Nanobody variants against a Flavobacteriaceae DinB-like protein

The target is a DinB-like domain-containing protein from Flavobacteriaceae: MKTLDITTLQNALNDIESYLPNSEVVNTNVSKVNVSWHLDHSLKVINAVVTNIENSDPTKYINNFSFLGRIVFALNYIPRGKGKAPKSVIPNEIILIDDIKIQLAEARERIKIIPTLDKNAFFKHPLFGNVNTARVIKFLDAHTNHHLKIMKSILKS

The starting nanobody, numbered sequentially along its chain: QLQLVESGGGLVQAGGSMRLSCAASRNIDGMDVGWHRQAPGKQRELVAKIFLRVTNYADSVKGRFTISRDNTKNTVYLQMNSLKVEDTAVYYCAALDFILDELYWGQGTQVTVSS

Everything said here about structures and binding comes from computed predictions, not measurements.

The first mutant combines F51L and E102D, and predicted affinity falls. In the starting binder, Phe51 in CDR2 lies against the target's helical Lys44, Asn47 and Ala48, while Glu102 in CDR3 forms a salt bridge with target Lys87. Both replacements have less reach, but the mutant has no reliable pose to show which matters. The starting sequence remains the working design.

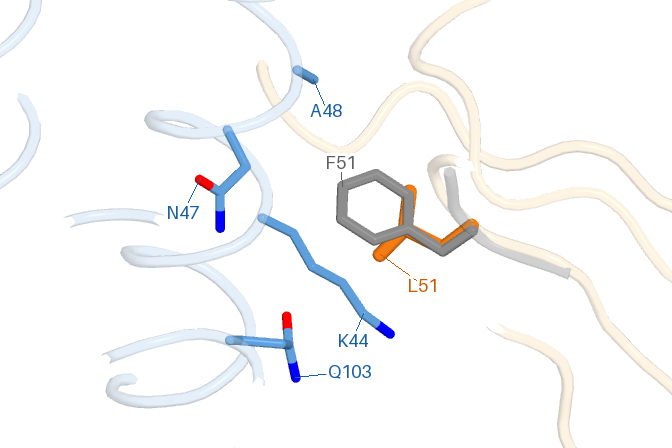
F51L overlaid on the earlier pose near target Lys44, Asn47 and Ala48, with the old side chain gray, the new one orange and target residues blue. Only one of the repeated predictions is pictured each time, with dashes for its possible hydrogen bonds; the text follows the consensus of the predictions, so the two can differ.

G30L, alone in CDR1, is disfavored by the calculation. Gly30 just grazes target Ala48 and Asn52, and with leucine there the binder cannot be placed confidently. There is probably too little room beside this helix for a large, branched side chain.

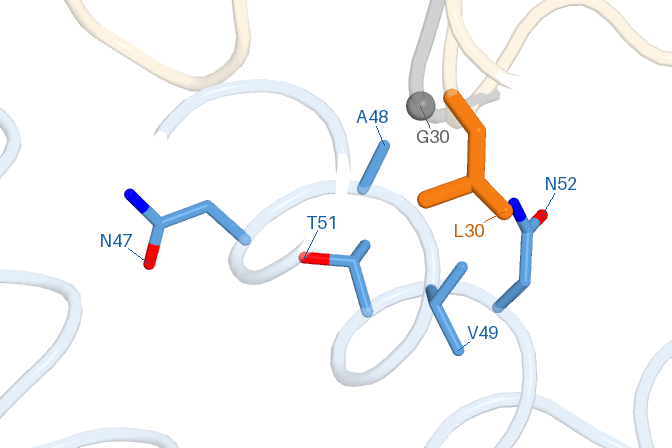
G30L overlaid on the earlier pose, beside target Ala48, Thr51 and Asn52.

With L52Y and F98T, predicted affinity drops. Leu52 in CDR2 rests on target Asn47 and Thr51, and Phe98 in CDR3 on target Lys44 and Val45. The new binding mode is uncertain. Tyrosine may crowd the first site, or threonine may be too polar for the second.

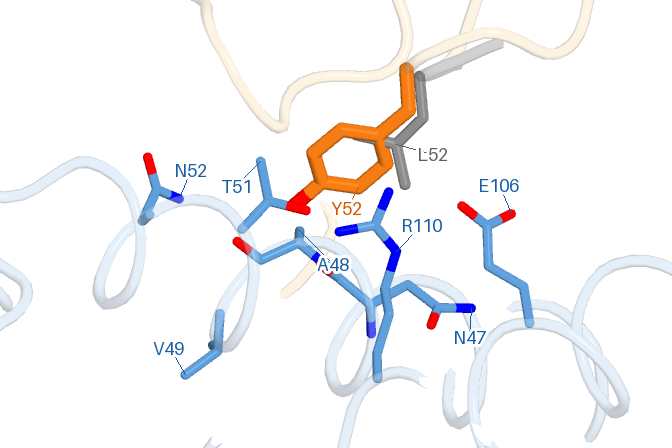
L52Y superimposed on the earlier pose, near target Asn47, Thr51 and Arg110.

The calculation strongly disfavors F51H, I99N and D101E together. Besides Phe51, this changes two CDR3 residues: Ile99, which sits against target Val49, Phe123 and His125, and Asp101, which hydrogen-bonds to the target loop at Lys87 and Ser88. No dependable pose emerges. Making two hydrophobic contact residues polar is a likely cost, though the longer acid could also contribute.

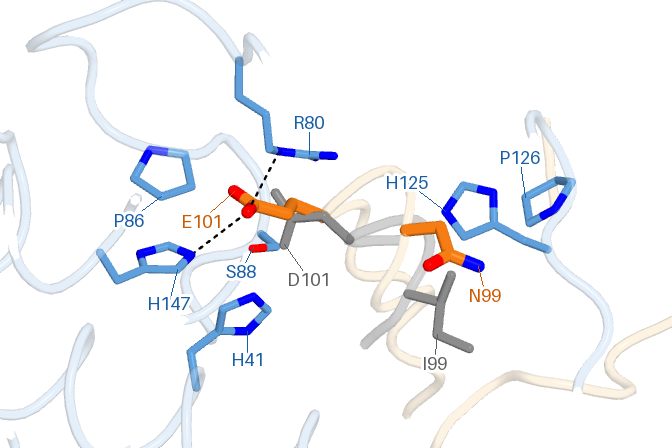
D101E and I99N with target His41, Pro86, Ser88 and His125.

Next come D29E, L96Y and E102D, and predicted affinity rises. In CDR1, Glu29 keeps the hydrogen bond to target Asn55 and, being longer, also reaches Thr51. In CDR3, Tyr96 meets target Pro86 where leucine met Ser88, and Asp102 gives up the salt bridge to target Lys87.

Elsewhere, binder Leu52, Val54 and Leu103 gain contacts with target Arg110, Ile102 and Lys87 respectively, while binder Asp101 loses a hydrogen bond to Ser88. Broader packing seems to outweigh the lost polar contacts, although no single swap can be credited. All three enter the working design.

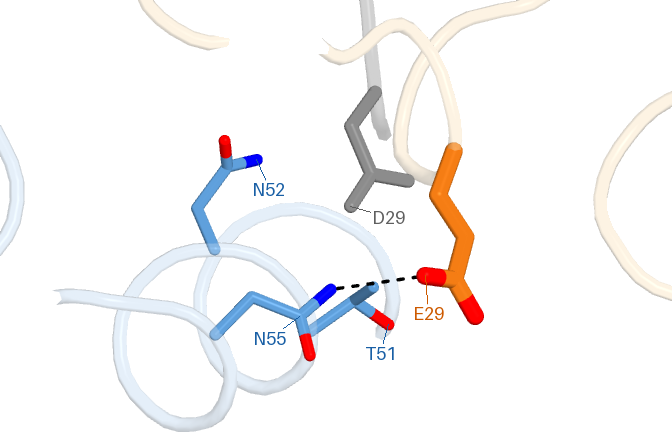
D29E beside target Thr51, Asn52 and Asn55.

F98V by itself raises predicted affinity sharply. The phenylalanine leans on target Lys44, whereas valine settles against Val45, and the neighboring binder Ile99 picks up target Ala48. A compact hydrophobic side chain plausibly lets CDR3 fit more snugly against the helix. Val98 is carried forward.

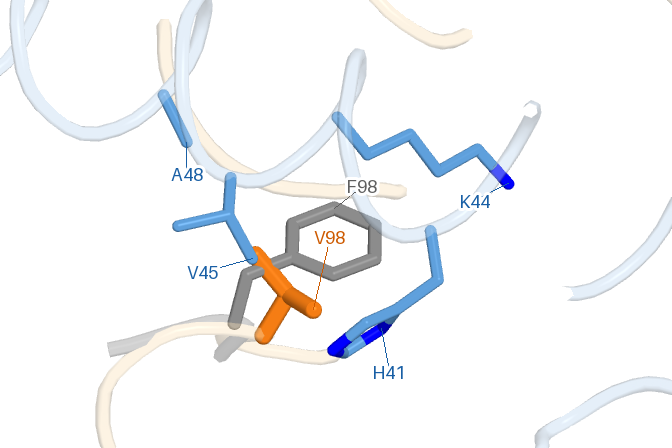
F98V with target His41, Lys44, Val45 and Ala48.

For N56S, I99F and L100F, predicted affinity falls steeply. In CDR2, the shorter Ser56 loses asparagine's hydrogen bond to target Asp99. Binder Phe99 trades target Ala48 for His125 and Phe139, and Phe100 spreads from target Pro126 onto Lys124 and His125. Meanwhile binder His36 and Leu52 lose target Val89 and Arg110. The rings may gain local contacts at the price of shifting the rest of the binder.

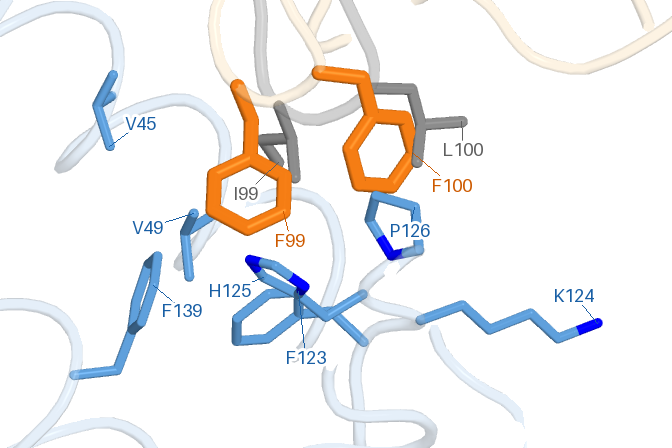
I99F and L100F among target Val49, Phe123, His125, Pro126 and Phe139.

The CDR2 mutant K49A, F51N and L52N is heavily disfavored by the calculation. Binder Lys49, despite lying near the like-charged target Lys44, touches Ile90 and forms a salt bridge with Glu93, which alanine cannot make. The asparagines replace hydrophobic side chains that cover target Asn47 and its surroundings. With no trustworthy pose, these likely losses cannot be separated.

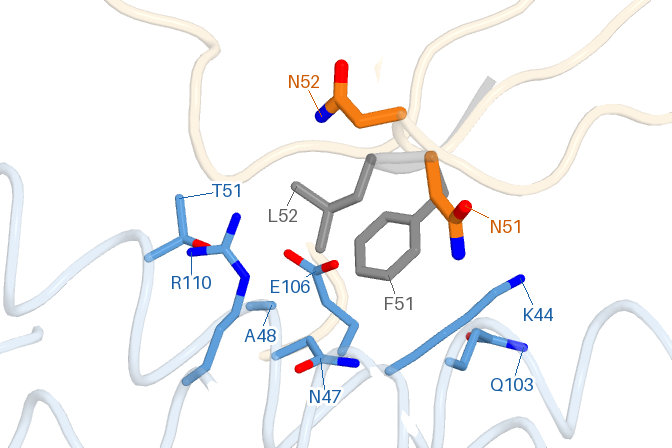
F51N and L52N laid onto the earlier pose, near target Lys44, Asn47 and Arg110.

Combining D32Q, I99N and D101W also brings a large fall in predicted affinity. Asp32 in CDR1 pairs with target Lys44, Ile99 contacts the nonpolar target patch of Ala48, Val49 and Phe123, and Asp101 bonds to the backbone of target Lys87. The mutant's placement is unresolved. Asparagine presumably suits that patch poorly, and tryptophan may be too bulky for the loop.

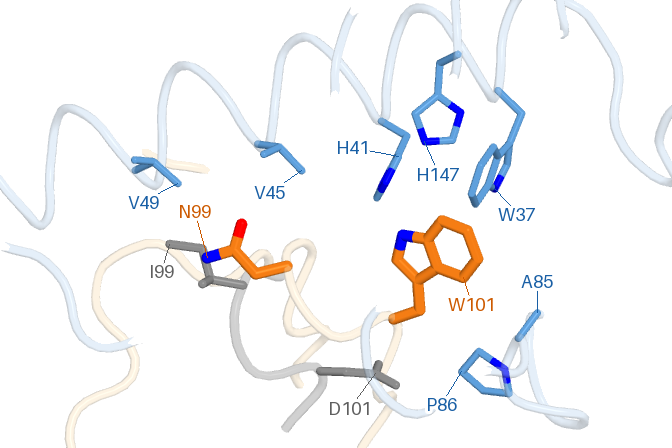
I99N and D101W with target His41, Val45, Val49 and Pro86.

F51L with V98S sends predicted affinity far down, and the model finds no convincing pose. Serine puts a hydroxyl where Val98 meets target Val45, and leucine removes the ring lying over target Lys44, Asn47 and Ala48. Every mutant so far that replaces Phe51 does worse, though always with other swaps alongside.

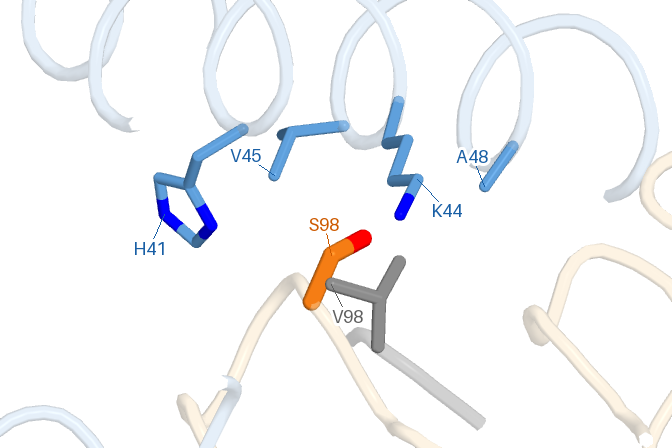
V98S near target His41, Lys44, Val45 and Ala48.

The pair D32I and L103V is favored by the calculation. Ile32 packs against target Lys44 in place of the salt bridge, and Val103 in CDR3 keeps target Val89 while releasing Lys87. Binder Lys49 is no longer close to target Lys44, and binder Leu52 gains target Glu106 as Arg53 loses its salt bridge to that residue. Lysine's long hydrocarbon stem can suit a nonpolar partner, and reduced charge repulsion may help too. Both swaps join the working design.

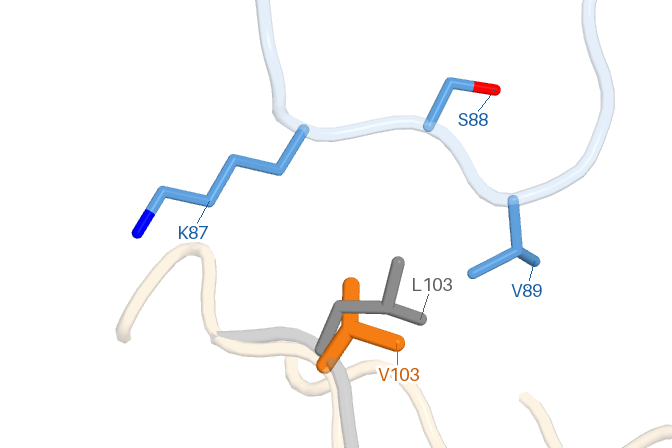
L103V beside target Lys87, Ser88 and Val89.

Predicted affinity falls a long way with G30E and L100I. Gly30 only skims target Ala48, Thr51 and Asn52, and Leu100 only brushes the target stretch from Lys124 to Pro126. The mutant cannot be positioned reliably. As with G30L, crowding at position 30 is a reasonable guess, but isoleucine's different branching may share the blame.

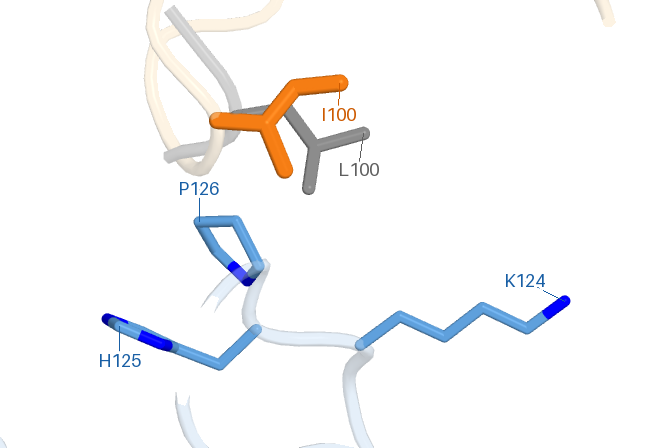
L100I overlaid on the earlier pose, next to target Lys124, His125 and Pro126.

G30A with V103L leaves predicted affinity about level. The new methyl group rests on target Ala48 and Thr51, so a small side chain appears to fit. Leu103 contacts target Lys87 instead of Val89, binder Tyr96 gains target Ser88, and binder His36 loses Val89. Gains and losses may cancel, and the working design is unchanged.

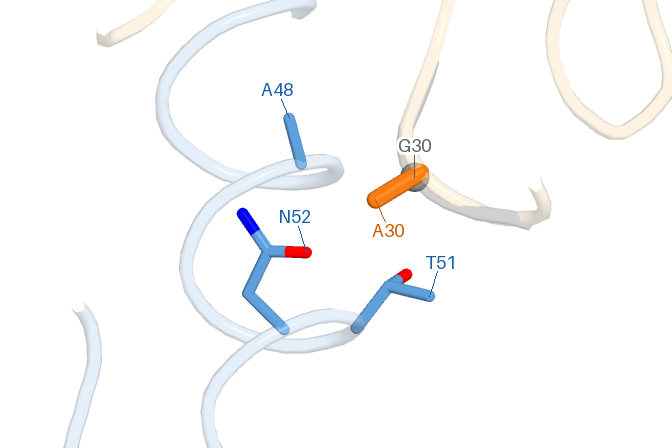
G30A with target Ala48, Thr51 and Asn52.

The calculation disfavors the mutant E29N, R53N and D102E. The shorter Asn29 hardly reaches target Thr51 and Asn55, losing glutamate's hydrogen bond. Asn53 hydrogen-bonds to target Glu106 where arginine packed against it, and Glu102 finds no steady partner. Binder Leu52 and Val98 also lose target Glu106 and Val45, so the new bond apparently fails to repay the losses.

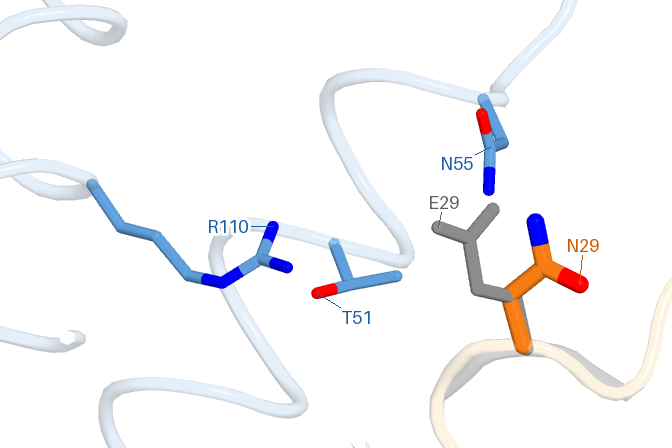
E29N near target Thr51, Asn55 and Arg110.

L52V and R53I together lower predicted affinity greatly. Leu52 spans target Asn47, Glu106 and Arg110, but valine retains only Glu106. Ile53 keeps target Glu106 and adds Ile102, and binder His36 gains a hydrogen bond to the backbone of target Val89, yet binder Val54 and Val98 lose target Gln103 and Val45. Leucine's length may be needed to bridge the two helices.

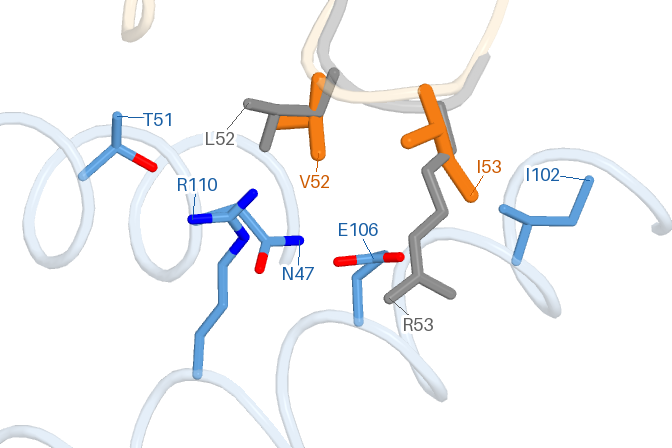
L52V and R53I with target Asn47, Ile102, Glu106 and Arg110.

I99V alone makes little difference to predicted affinity. Valine holds on to target Phe123 but not Ala48 or Val49, while binder Arg53 regains its salt bridge with target Glu106. A somewhat smaller aliphatic residue seems tolerable here. The working design keeps Ile99.

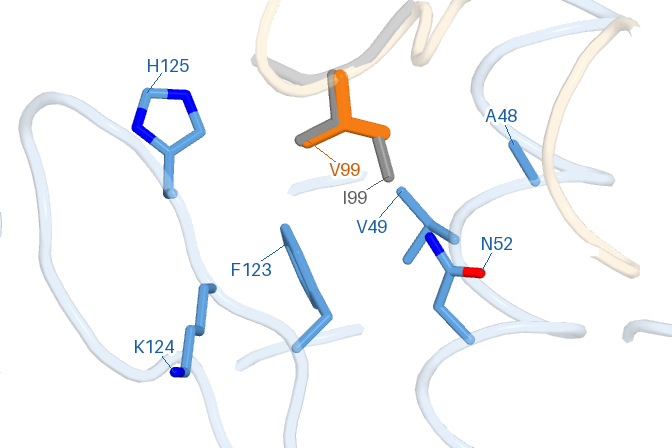
I99V beside target Ala48, Val49 and Phe123.

I32F plus L52D is strongly disfavored by the calculation, and no credible pose results. Phenylalanine may be too large for the spot where Ile32 meets target Lys44. Aspartate would remove Leu52's nonpolar bridge and put a negative charge near target Glu106, although Arg110 is also close.

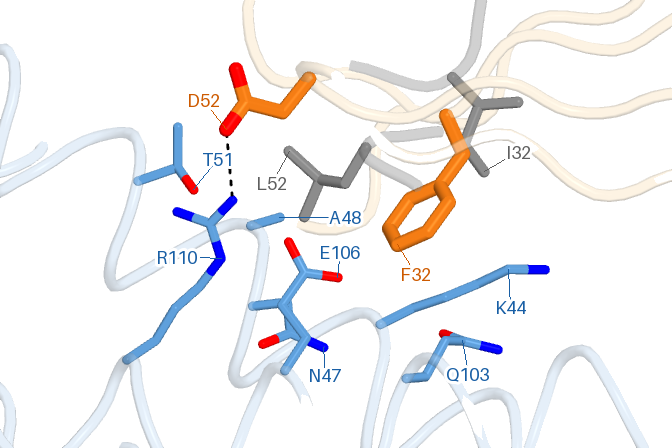
L52D and I32F superimposed on the earlier pose, near target Lys44, Asn47, Glu106 and Arg110.

The best design of the series carries D29E, D32I, L96Y, F98V, E102D and L103V, and its predicted affinity is far above that of the start, with a confidently modelled interface. Its sequence is: QLQLVESGGGLVQAGGSMRLSCAASRNIEGMIVGWHRQAPGKQRELVAKIFLRVTNYADSVKGRFTISRDNTKNTVYLQMNSLKVEDTAVYYCAAYDVILDDVYWGQGTQVTVSS

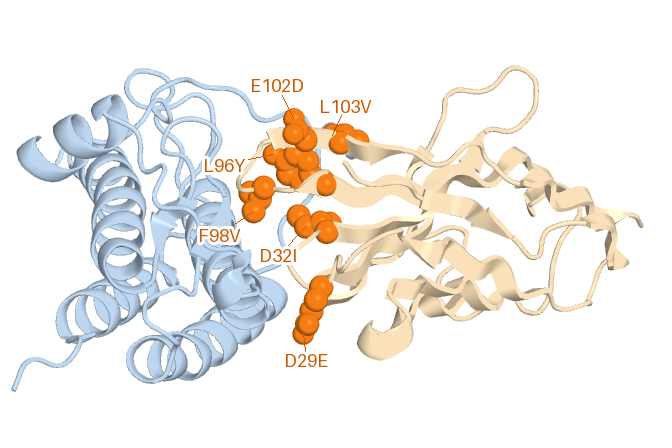
The whole final complex, with the target pale blue, the binder pale orange and side chains that differ from the start as orange spheres.

Against this target, the predictions favor hydrophobic side chains of well-matched size along the helix bearing Lys44, Val45 and Ala48. On the binder, that means Ile32, a ring at 51, leucine at 52, isoleucine or valine at 99, and valine at 98, the only improvement traced to a single swap. Binder position 30 does best as glycine or alanine.

Around that core, the favored designs keep polar links from binder Glu29, Lys49, Asn56 and Asp101 to target Asn55, Glu93, Asp99 and the Lys87 backbone, respectively. Binder Tyr96 and Val103, with framework His36, Leu46 and Trp105, cover the target loop from Lys87 to Ile90. Salt bridges to target Lys44 and Lys87 appear dispensable. The predictions argue against bulk at binder position 30, shortening Leu52, and polar residues at 51, 52, 98 or 99, though most of that evidence comes from mutants with several swaps.